Editing a minibinder against the DNA mismatch endonuclease Vsr

The target is the DNA mismatch endonuclease Vsr from Hyphomicrobiales.

Target sequence: MVNIVGMTQNVDVHSRIMRAIRKTNTKPEIAVRRLLHASGFRFRLYRKDLPGTPDIVLPRHRSVVFVHGCFWHQHTGCRHAKLPRTRTEYWLPKLARNVERDTQSSDALTRLGWRVHVVWECELNDKQTLSDRLGKFLVGCDEVC

Starting binder sequence: QNSPHSIISPEARREVIRILRELRERYAGDPRKARLIQDFIDQVQYKPLKNMEVMMKLEDLLDKLAQ

Backbone model:
């Protein structure tokens, strides 16, 4: 008995929902996209051919933007990124793997000629400052820099 | 937060509902299957489902859609 055809057609839905459950926050990505759009920048949401699958790609500026949760990506100096005091043998390897993967992706993108910027979730508390930083990153460092 | 036993987070709930609405559009020509999808959307939106329960109910829904 084979009911494979329907399962094949819907496998992407299962995988997408599993990722959504594992991924803790997409709201910061939307907020950053809104800031870029309001500032007049053109972007694409992702390109699977790029290391790390950046959240935002701005080809005109040869730039990519990652939107990182402060805890999961270990934002240095941020109160939201304090390491757990218990179960360290569980947490430390998990968080270290994320940081290592972030570094590897950034290095690979840089070697391909892309400029890399990280927006931390906590920066969304001050959207004006974040908008100014994004503008300076994108405009002030064109290829003429 | 992403444990199988944890209640689905507000952020994940919103994204799951968005994905299910896209799936419902694929079945716009099949009112019975579109209703099944809408019933699941309502459950995700209004019930405190655990992550594991969301996945189990999703698998049941997808099986019904394949019939």
């Amino acid at each position: 008995m084979v009911n494979i055809v329907g399962m094949t057609q819907n496998v992407d839905v299962h995988s997408r929902i599993m990722r959504a459950i594992r991924k803790t926050n997409t709201k910061p990505e939307i907020a950053v996209r809104r800031l870029l759009h309001a500032s007049g920048f053109r972007f694409r949401l992702y390109r699977k051919d790029l290391p790390g699958t950046p959240d935002i790609v701005l080809p005109r500026h040869r730039s990519v933007v990652f939107v990182h949760g402060c805890f999961w990506h270990q934002h240095t100096g941020c109160r939201h990124a304090k390491l757990p005091r218990t179960r360290t043998e569980y947490w430390l390897p998990k968080l270290a793997r994320n940081v290592e993967r972030d570094t590897q992706s950034s290095d690979a993108l840089t070697r391909l000629g892309w400029r890399v910027h990280v927006v931390w979730e906590c920066e969304l508390n001050d959207k004006q400052t974040l908008s100014d930083r994004l503008g300076k990153f994108l405009v002030g460092c064109d290829e003429v820099c | 937060q992403n444990s199988p036993h944890s209640i689905i987070s507000p952020e994940a709930r919103r994204e799951v509902i968005r994905i299910l609405r896209e799936l419902r559009e694929r079945y716009a020509g099949d009112p019975r299957k579109a209703r099944l999808i809408q019933d699941f959307i309502d459950q995700v939106q209004y019930k405190p489902l655990k992550n594991m329960e969301v996945m189990m109910k999703l698998e049941d829904l997808l099986d019904k859609l394949a019939q």

All structures and changes in binding described here are computed, and none has been confirmed by measurement.

Variant 1. Our calculations indicate that P4F is roughly neutral toward complex formation. P4, in the binder's N-terminal loop, has no steady contact with the target. Phenylalanine reaches the target's F71 and W72, and the binder shifts its pose. Aromatic rings generally pack well together, but here the new contacts bring no clear predicted benefit. The starting binder remains the working design.

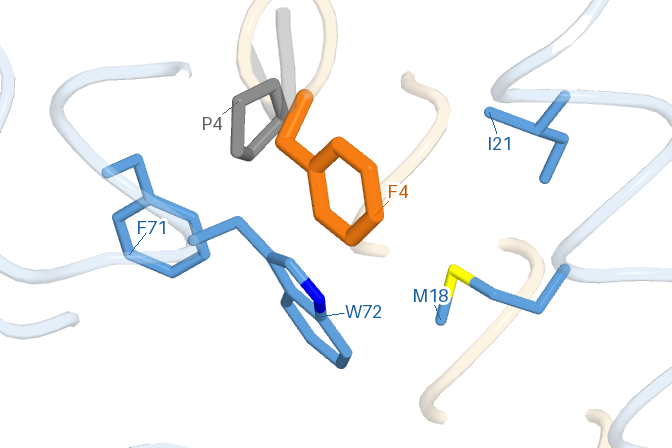
P4F near target M18, I21, F71 and W72, with the old binder laid onto the new pose, the old side chain gray, the new one orange and target residues blue. Throughout, dashed lines are the polar contacts of just the one model drawn; only those that persist from model to model count as bonds in the text.

Variant 2. With E15V and E59Y, predicted affinity stays about level with the working design. In the binder's first helix, valine lies against target A20 just as E15 does. In its third helix, E59 touches and hydrogen bonds to target H14, whereas tyrosine rests on target Y90. Trading a polar contact for an aromatic one may be an even exchange. Neither edit is kept.

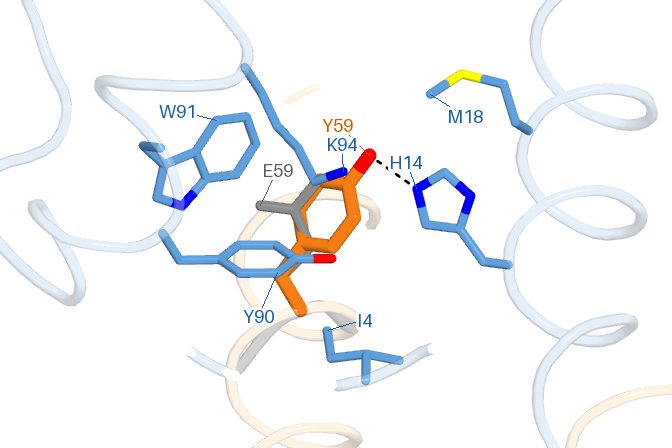
E59Y with target I4, H14, M18, Y90, W91 and K94, the old binder overlaid on the new pose.

Variant 3. The variant carrying E59I and A66L shows essentially unchanged binding in the calculations. Isoleucine leaves target H14 for target R87 and Y90. Near the binder's C terminus, A66 only grazes target N3, while the longer leucine reaches target G6 and M7. The added packing may do no more than offset the lost hydrogen bond, and both edits are dropped.

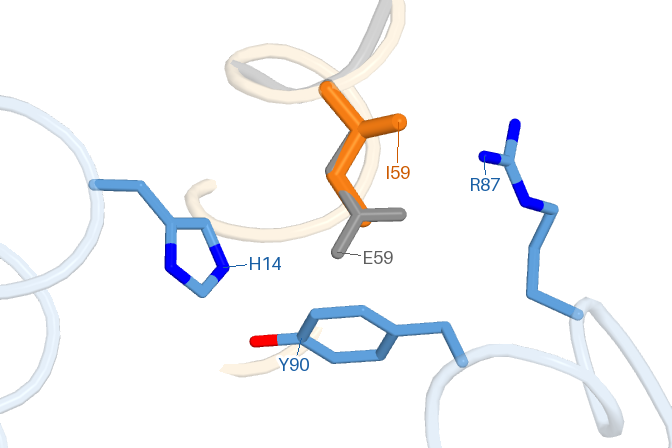
E59I with target H14, R87 and Y90, the old binder overlaid on the new pose.

Variant 4. Upon N2E and V16I, the complex is predicted to form about as readily as before. Binder N2 touches target R22 and hydrogen bonds to its backbone. Glutamate instead lies against target N25 and W72 and bonds to W72, so one polar attachment replaces another. At binder position 16, isoleucine meets target I17, as valine already does. The working design is unchanged.

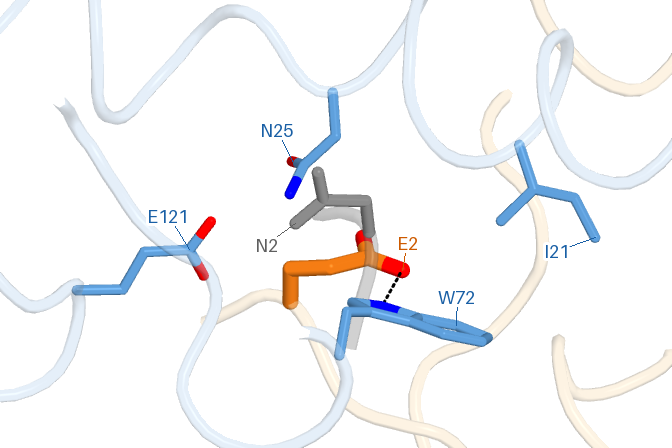
N2E with target I21, N25, W72 and E121, the old binder overlaid on the new pose.

Variant 5. Together, I7Y and E59L are predicted to stabilize the complex. Leucine gives up the hydrogen bond to target H14 and settles against target I4, R87 and Y90, whose hydrocarbon portions suit a nonpolar side chain. Binder loop position 7 has no steady target contact before or after. The pose shifts, bringing binder P4 against target W72 and binder L23 and R26 to target N10. Leucine cannot take sole credit, since Y7 may act indirectly, and the earlier replacements at 59 also reach target Y90 without a gain. Both edits enter the working design.

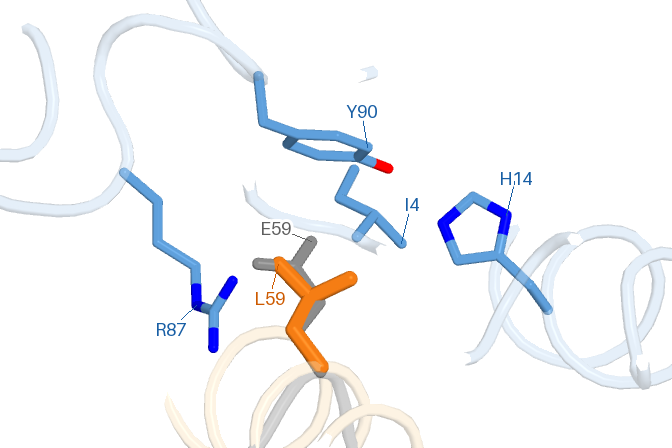
E59L with target I4, H14, R87 and Y90, the old binder overlaid on the new pose.

Variant 6. After M56W and A66F, the binder is expected to show a large loss in affinity. In the working design's third helix, M56 lies against target T86 and W91, and A66 against target V5. The variant cannot be placed on the target with confidence, so it offers no reliable contacts to explain the loss. One or both rigid rings may be too bulky for sites that accept a flexible methionine and a small alanine. Both edits are discarded.

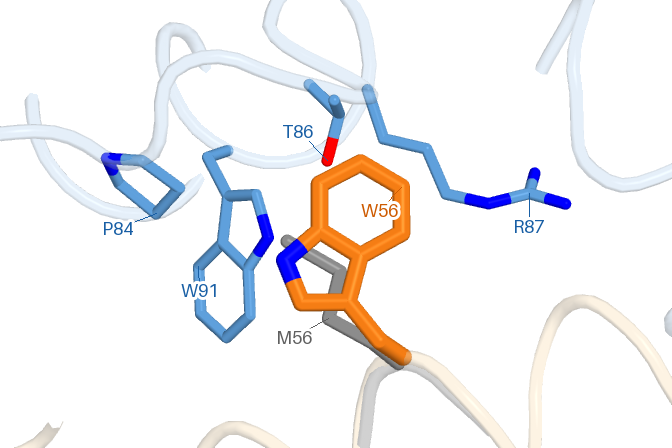
M56W with target P84, T86, R87 and W91, the variant overlaid on the earlier design's pose.

Variant 7. Our calculations indicate that N2E with P4F favors complex formation. Binder position 2 exchanges a hydrogen bond to the backbone of target K23 for contact with target N25. Binder P4 by now touches target F71 and W72, and phenylalanine keeps both while extending to target M18, R22 and W91. The ring plausibly fills this largely hydrophobic patch more fully, although the two edits are not separated here. Each appears in an earlier neutral variant, which suggests that their value depends on each other or on the surrounding sequence and pose. Both are carried forward.

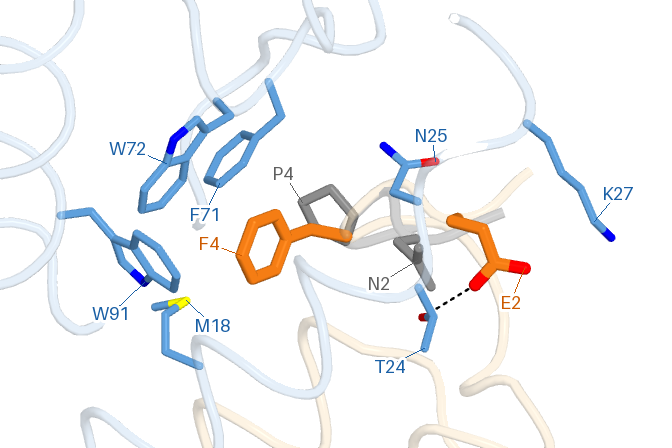
N2E and P4F with target M18, T24, N25, K27, F71, W72 and W91.

Variant 8. The variant with V16W and L23F shows poorer predicted binding. Both edits enlarge side chains in the binder's first helix. Tryptophan keeps the contact with target I17 and adds target I21, while phenylalanine meets the same target N10 and V13 as leucine. Meanwhile, binder V54 loses target I21 and binder I19 loses target V13. The larger rings may therefore displace their neighbors from surface that is already covered. Neither edit is kept.

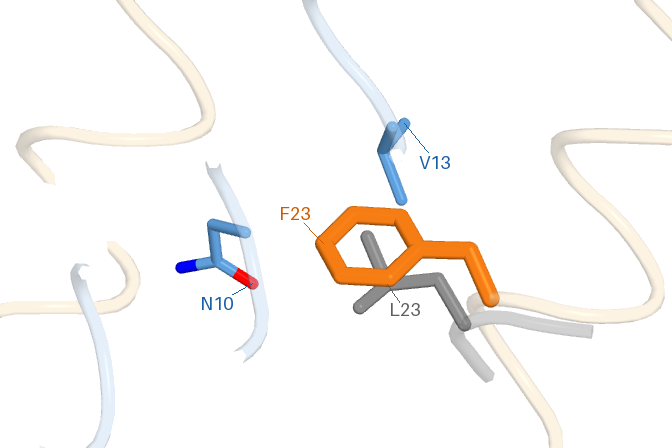
L23F with target N10 and V13.

Variant 9. With E2M and E15D, computed affinity is about that of the working design. Binder position 2 moves from target N25 to target E121, touching it and hydrogen bonding to it through the binder's backbone. In the first helix, the shorter aspartate leaves target A20 and forms a salt bridge with target K23. Each position swaps one interaction for another, apparently to little net effect, and the working design retains E2 and E15.

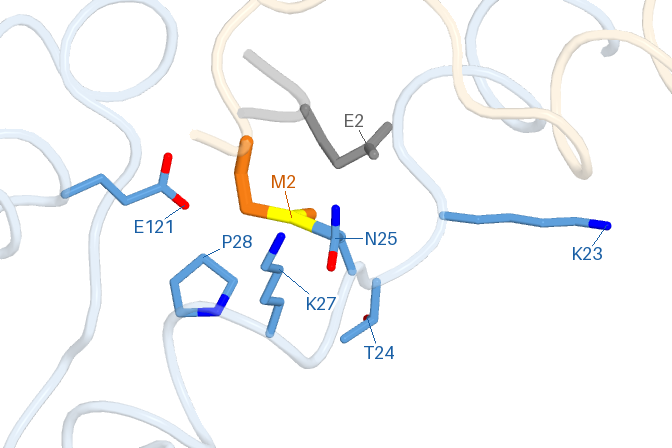
E2M with target K23, T24, N25, K27, P28 and E121.

Variant 10. Upon N51S, the modelled complex forms more readily. In the binder's third helix, serine keeps the contact with target I21 and adds a hydrogen bond to target W72. The pose shifts and the N-terminal loop finds new partners. Binder S3 bonds to target D55, and the backbone of binder F4 bonds to target H73 and the backbone of target G69. In exchange, F4 leaves target F71 and W91, and binder H5 loses its bond to the backbone of target H80. The small hydroxyl side chain may help both directly and by letting the loop seat differently. S51 joins the working design.

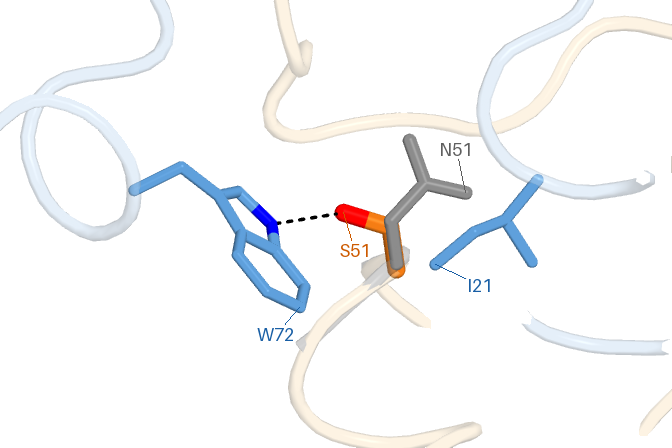
N51S with target I21 and W72, the old binder overlaid on the new pose.

Variant 11. F4P and L59E, which restore two starting residues, are predicted to destabilize the complex greatly. Binder F4 lies against target M18, R22, W72 and N98, with backbone hydrogen bonds to target G69 and H73. Proline, which has neither an aromatic ring nor a backbone NH, holds no steady contact. Glutamate 59 returns from target R87 and Y90 to target H14. As the pose shifts, binder S3, H5 and S6 also lose interactions, suggesting a loosened loop, though either edit may contribute to the loss. F4 and L59 stay.

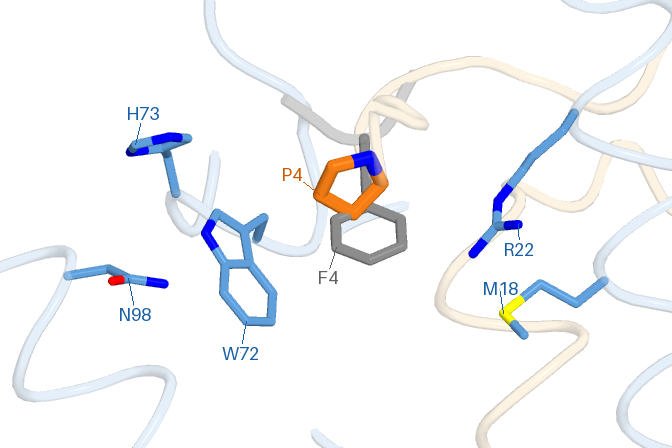
F4P with target M18, R22, W72, H73 and N98.

Variant 12. After F4L and I19F, predicted affinity falls far below that of the working design. Leucine touches only target F71 and lacks the backbone hydrogen bonds of F4. The pose changes, with binder S3 losing target D55 and binder H5 losing target T26 and E29. In the first helix, F19 meets target R16 and I17 just as I19 does. The contacts suggest that hydrophobicity alone is not enough at position 4, but added bulk at 19 could also move the binder. Both edits are rejected.

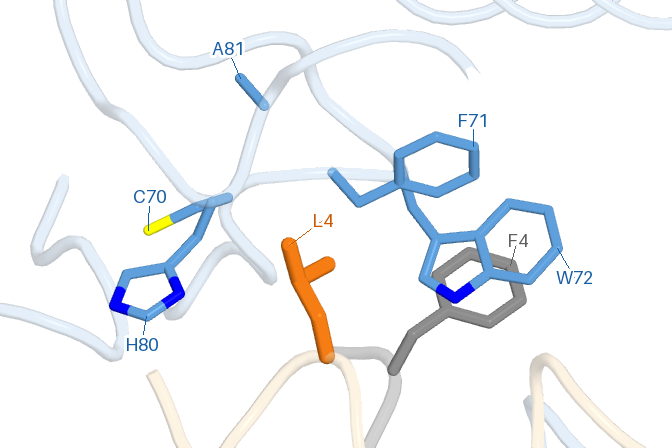
F4L with target C70, F71, W72, H80 and A81, the old binder overlaid on the new pose.

Variant 13. Our calculations indicate that S6D favors complex formation. In the binder's loop, S6 hydrogen bonds to target E121 through both side chain and backbone. Aspartate keeps the backbone bond, nestles against target G69 and F71, and bonds to the backbone of target C70 and F71. A carboxylate is a good acceptor for backbone NH groups, which probably outweighs its nearness to the negative target E121. Binder F4 also trades packing against target M18 for target H73. D6 is carried forward.

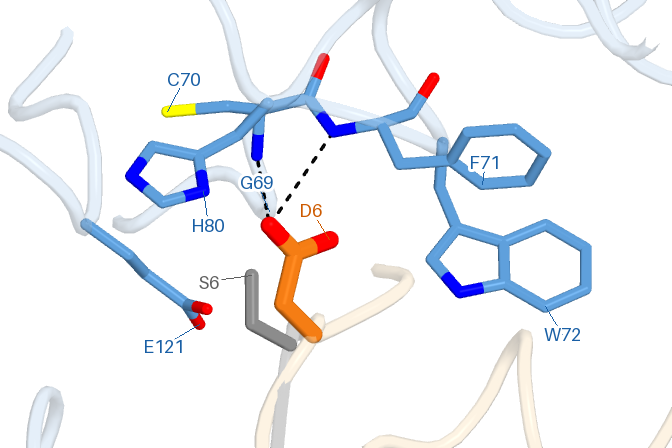
S6D with target G69, C70, F71, W72, H80 and E121.

Variant 14. With Y27Q, predicted affinity is essentially retained. Y27, in the binder's first helix, hydrogen bonds to target N10, whereas glutamine finds no lasting partner. Binder L23 also loses target N10, and binder R26 loses its salt bridge to target D12. The contacts do not explain why these losses cost so little. The working design keeps Y27.

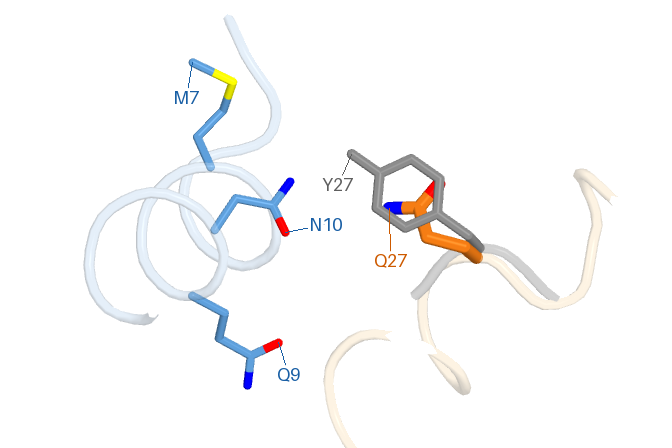
Y27Q with target M7, Q9 and N10.

Variant 15. The R26F variant shows poorer computed binding. From the binder's first helix, arginine hydrogen bonds to target N10 and the backbone of target Q9 and pairs with target D12, despite lying near the positive target R16. Phenylalanine rests on target V5, G6 and Q9 but cannot make those polar interactions. Farther away, binder H5, S9 and E11 lose contacts too. Since variant 14 tolerates losing the salt bridge, the cost more likely reflects the hydrogen bonds or these wider changes. R26 stays.

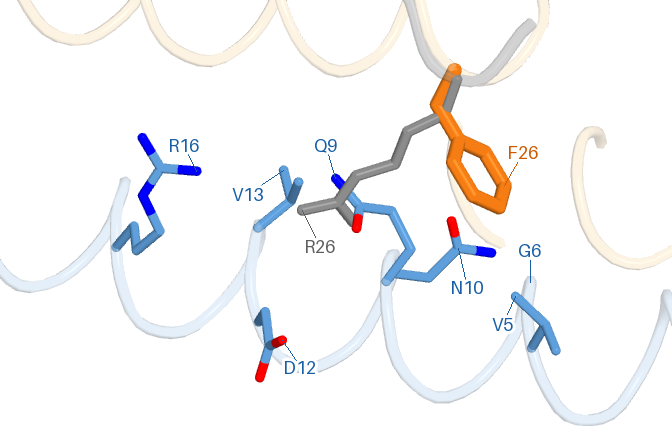
R26F with target V5, G6, Q9, N10, D12, V13 and R16.

Variant 16. Upon H5S, the complex is expected to form about as readily as with the working design. In the binder's loop, H5 touches target T26, E29 and V67 and hydrogen bonds to target E121 and the V67 backbone. Serine keeps T26 and E121 and adds a bond from its backbone to target W72. Binder S3 takes over the bond to the target V67 backbone, which may compensate for the missing ring. The edit is not adopted.

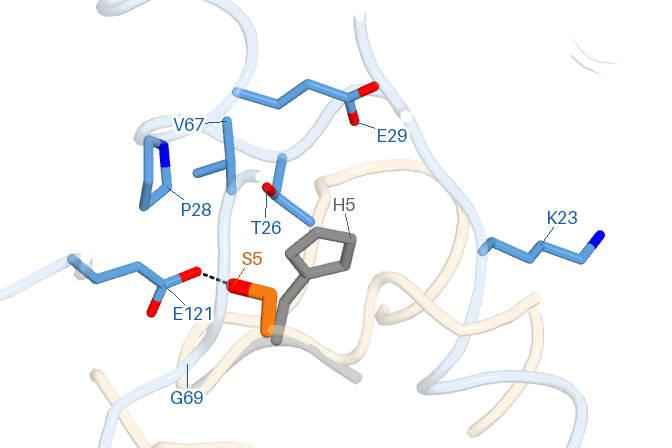
H5S with target K23, T26, P28, E29, V67, G69 and E121.

The best design overall is variant 13, which carries N2E, P4F, S6D, I7Y, N51S and E59L. It is predicted to bind far better than the starting binder, and its interface is modelled with confidence.

Final binder sequence: QESFHDYISPEARREVIRILRELRERYAGDPRKARLIQDFIDQVQYKPLKSMEVMMKLLDLLDKLAQ

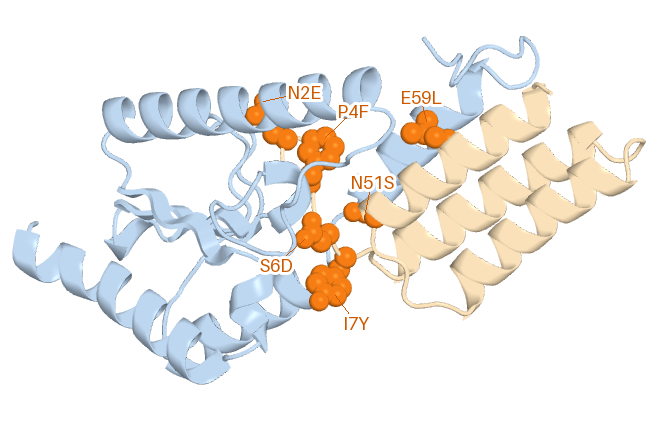
The whole final complex, with the target pale blue, the binder pale orange and the side chains that differ from the start as orange spheres.

Against this target, the predictions favor an N-terminal loop held by both packing and hydrogen bonds. They prefer phenylalanine at binder position 4, against target R22, W72, H73 and N98, and aspartate at 6, facing the backbone of target C70 and F71. Position 5 accepts histidine or serine. Binder E2 ends up against target R101 and binder Y7 against target P28 and E121, though neither edit is tested alone.

In the binder's third helix, the predictions favor a small hydrogen-bonding serine at 51 beside target W72. The best design also has flexible methionines at 55 and 56 against target W91, and leucine at 59 against target R87 and Y90. In the first helix, aliphatic side chains at 16, 19, 20 and 23 cover target V13 and I17, and arginine at 26 suits the polar patch around target Q9, N10 and D12.

The predictions disfavor phenylalanine at binder position 26, the paired edits that remove F4, and bulky aromatic pairs at 16 and 23 or at 56 and 66. They also reward a second look at neutral edits once the pose has changed, because the same side chain may then meet different partners.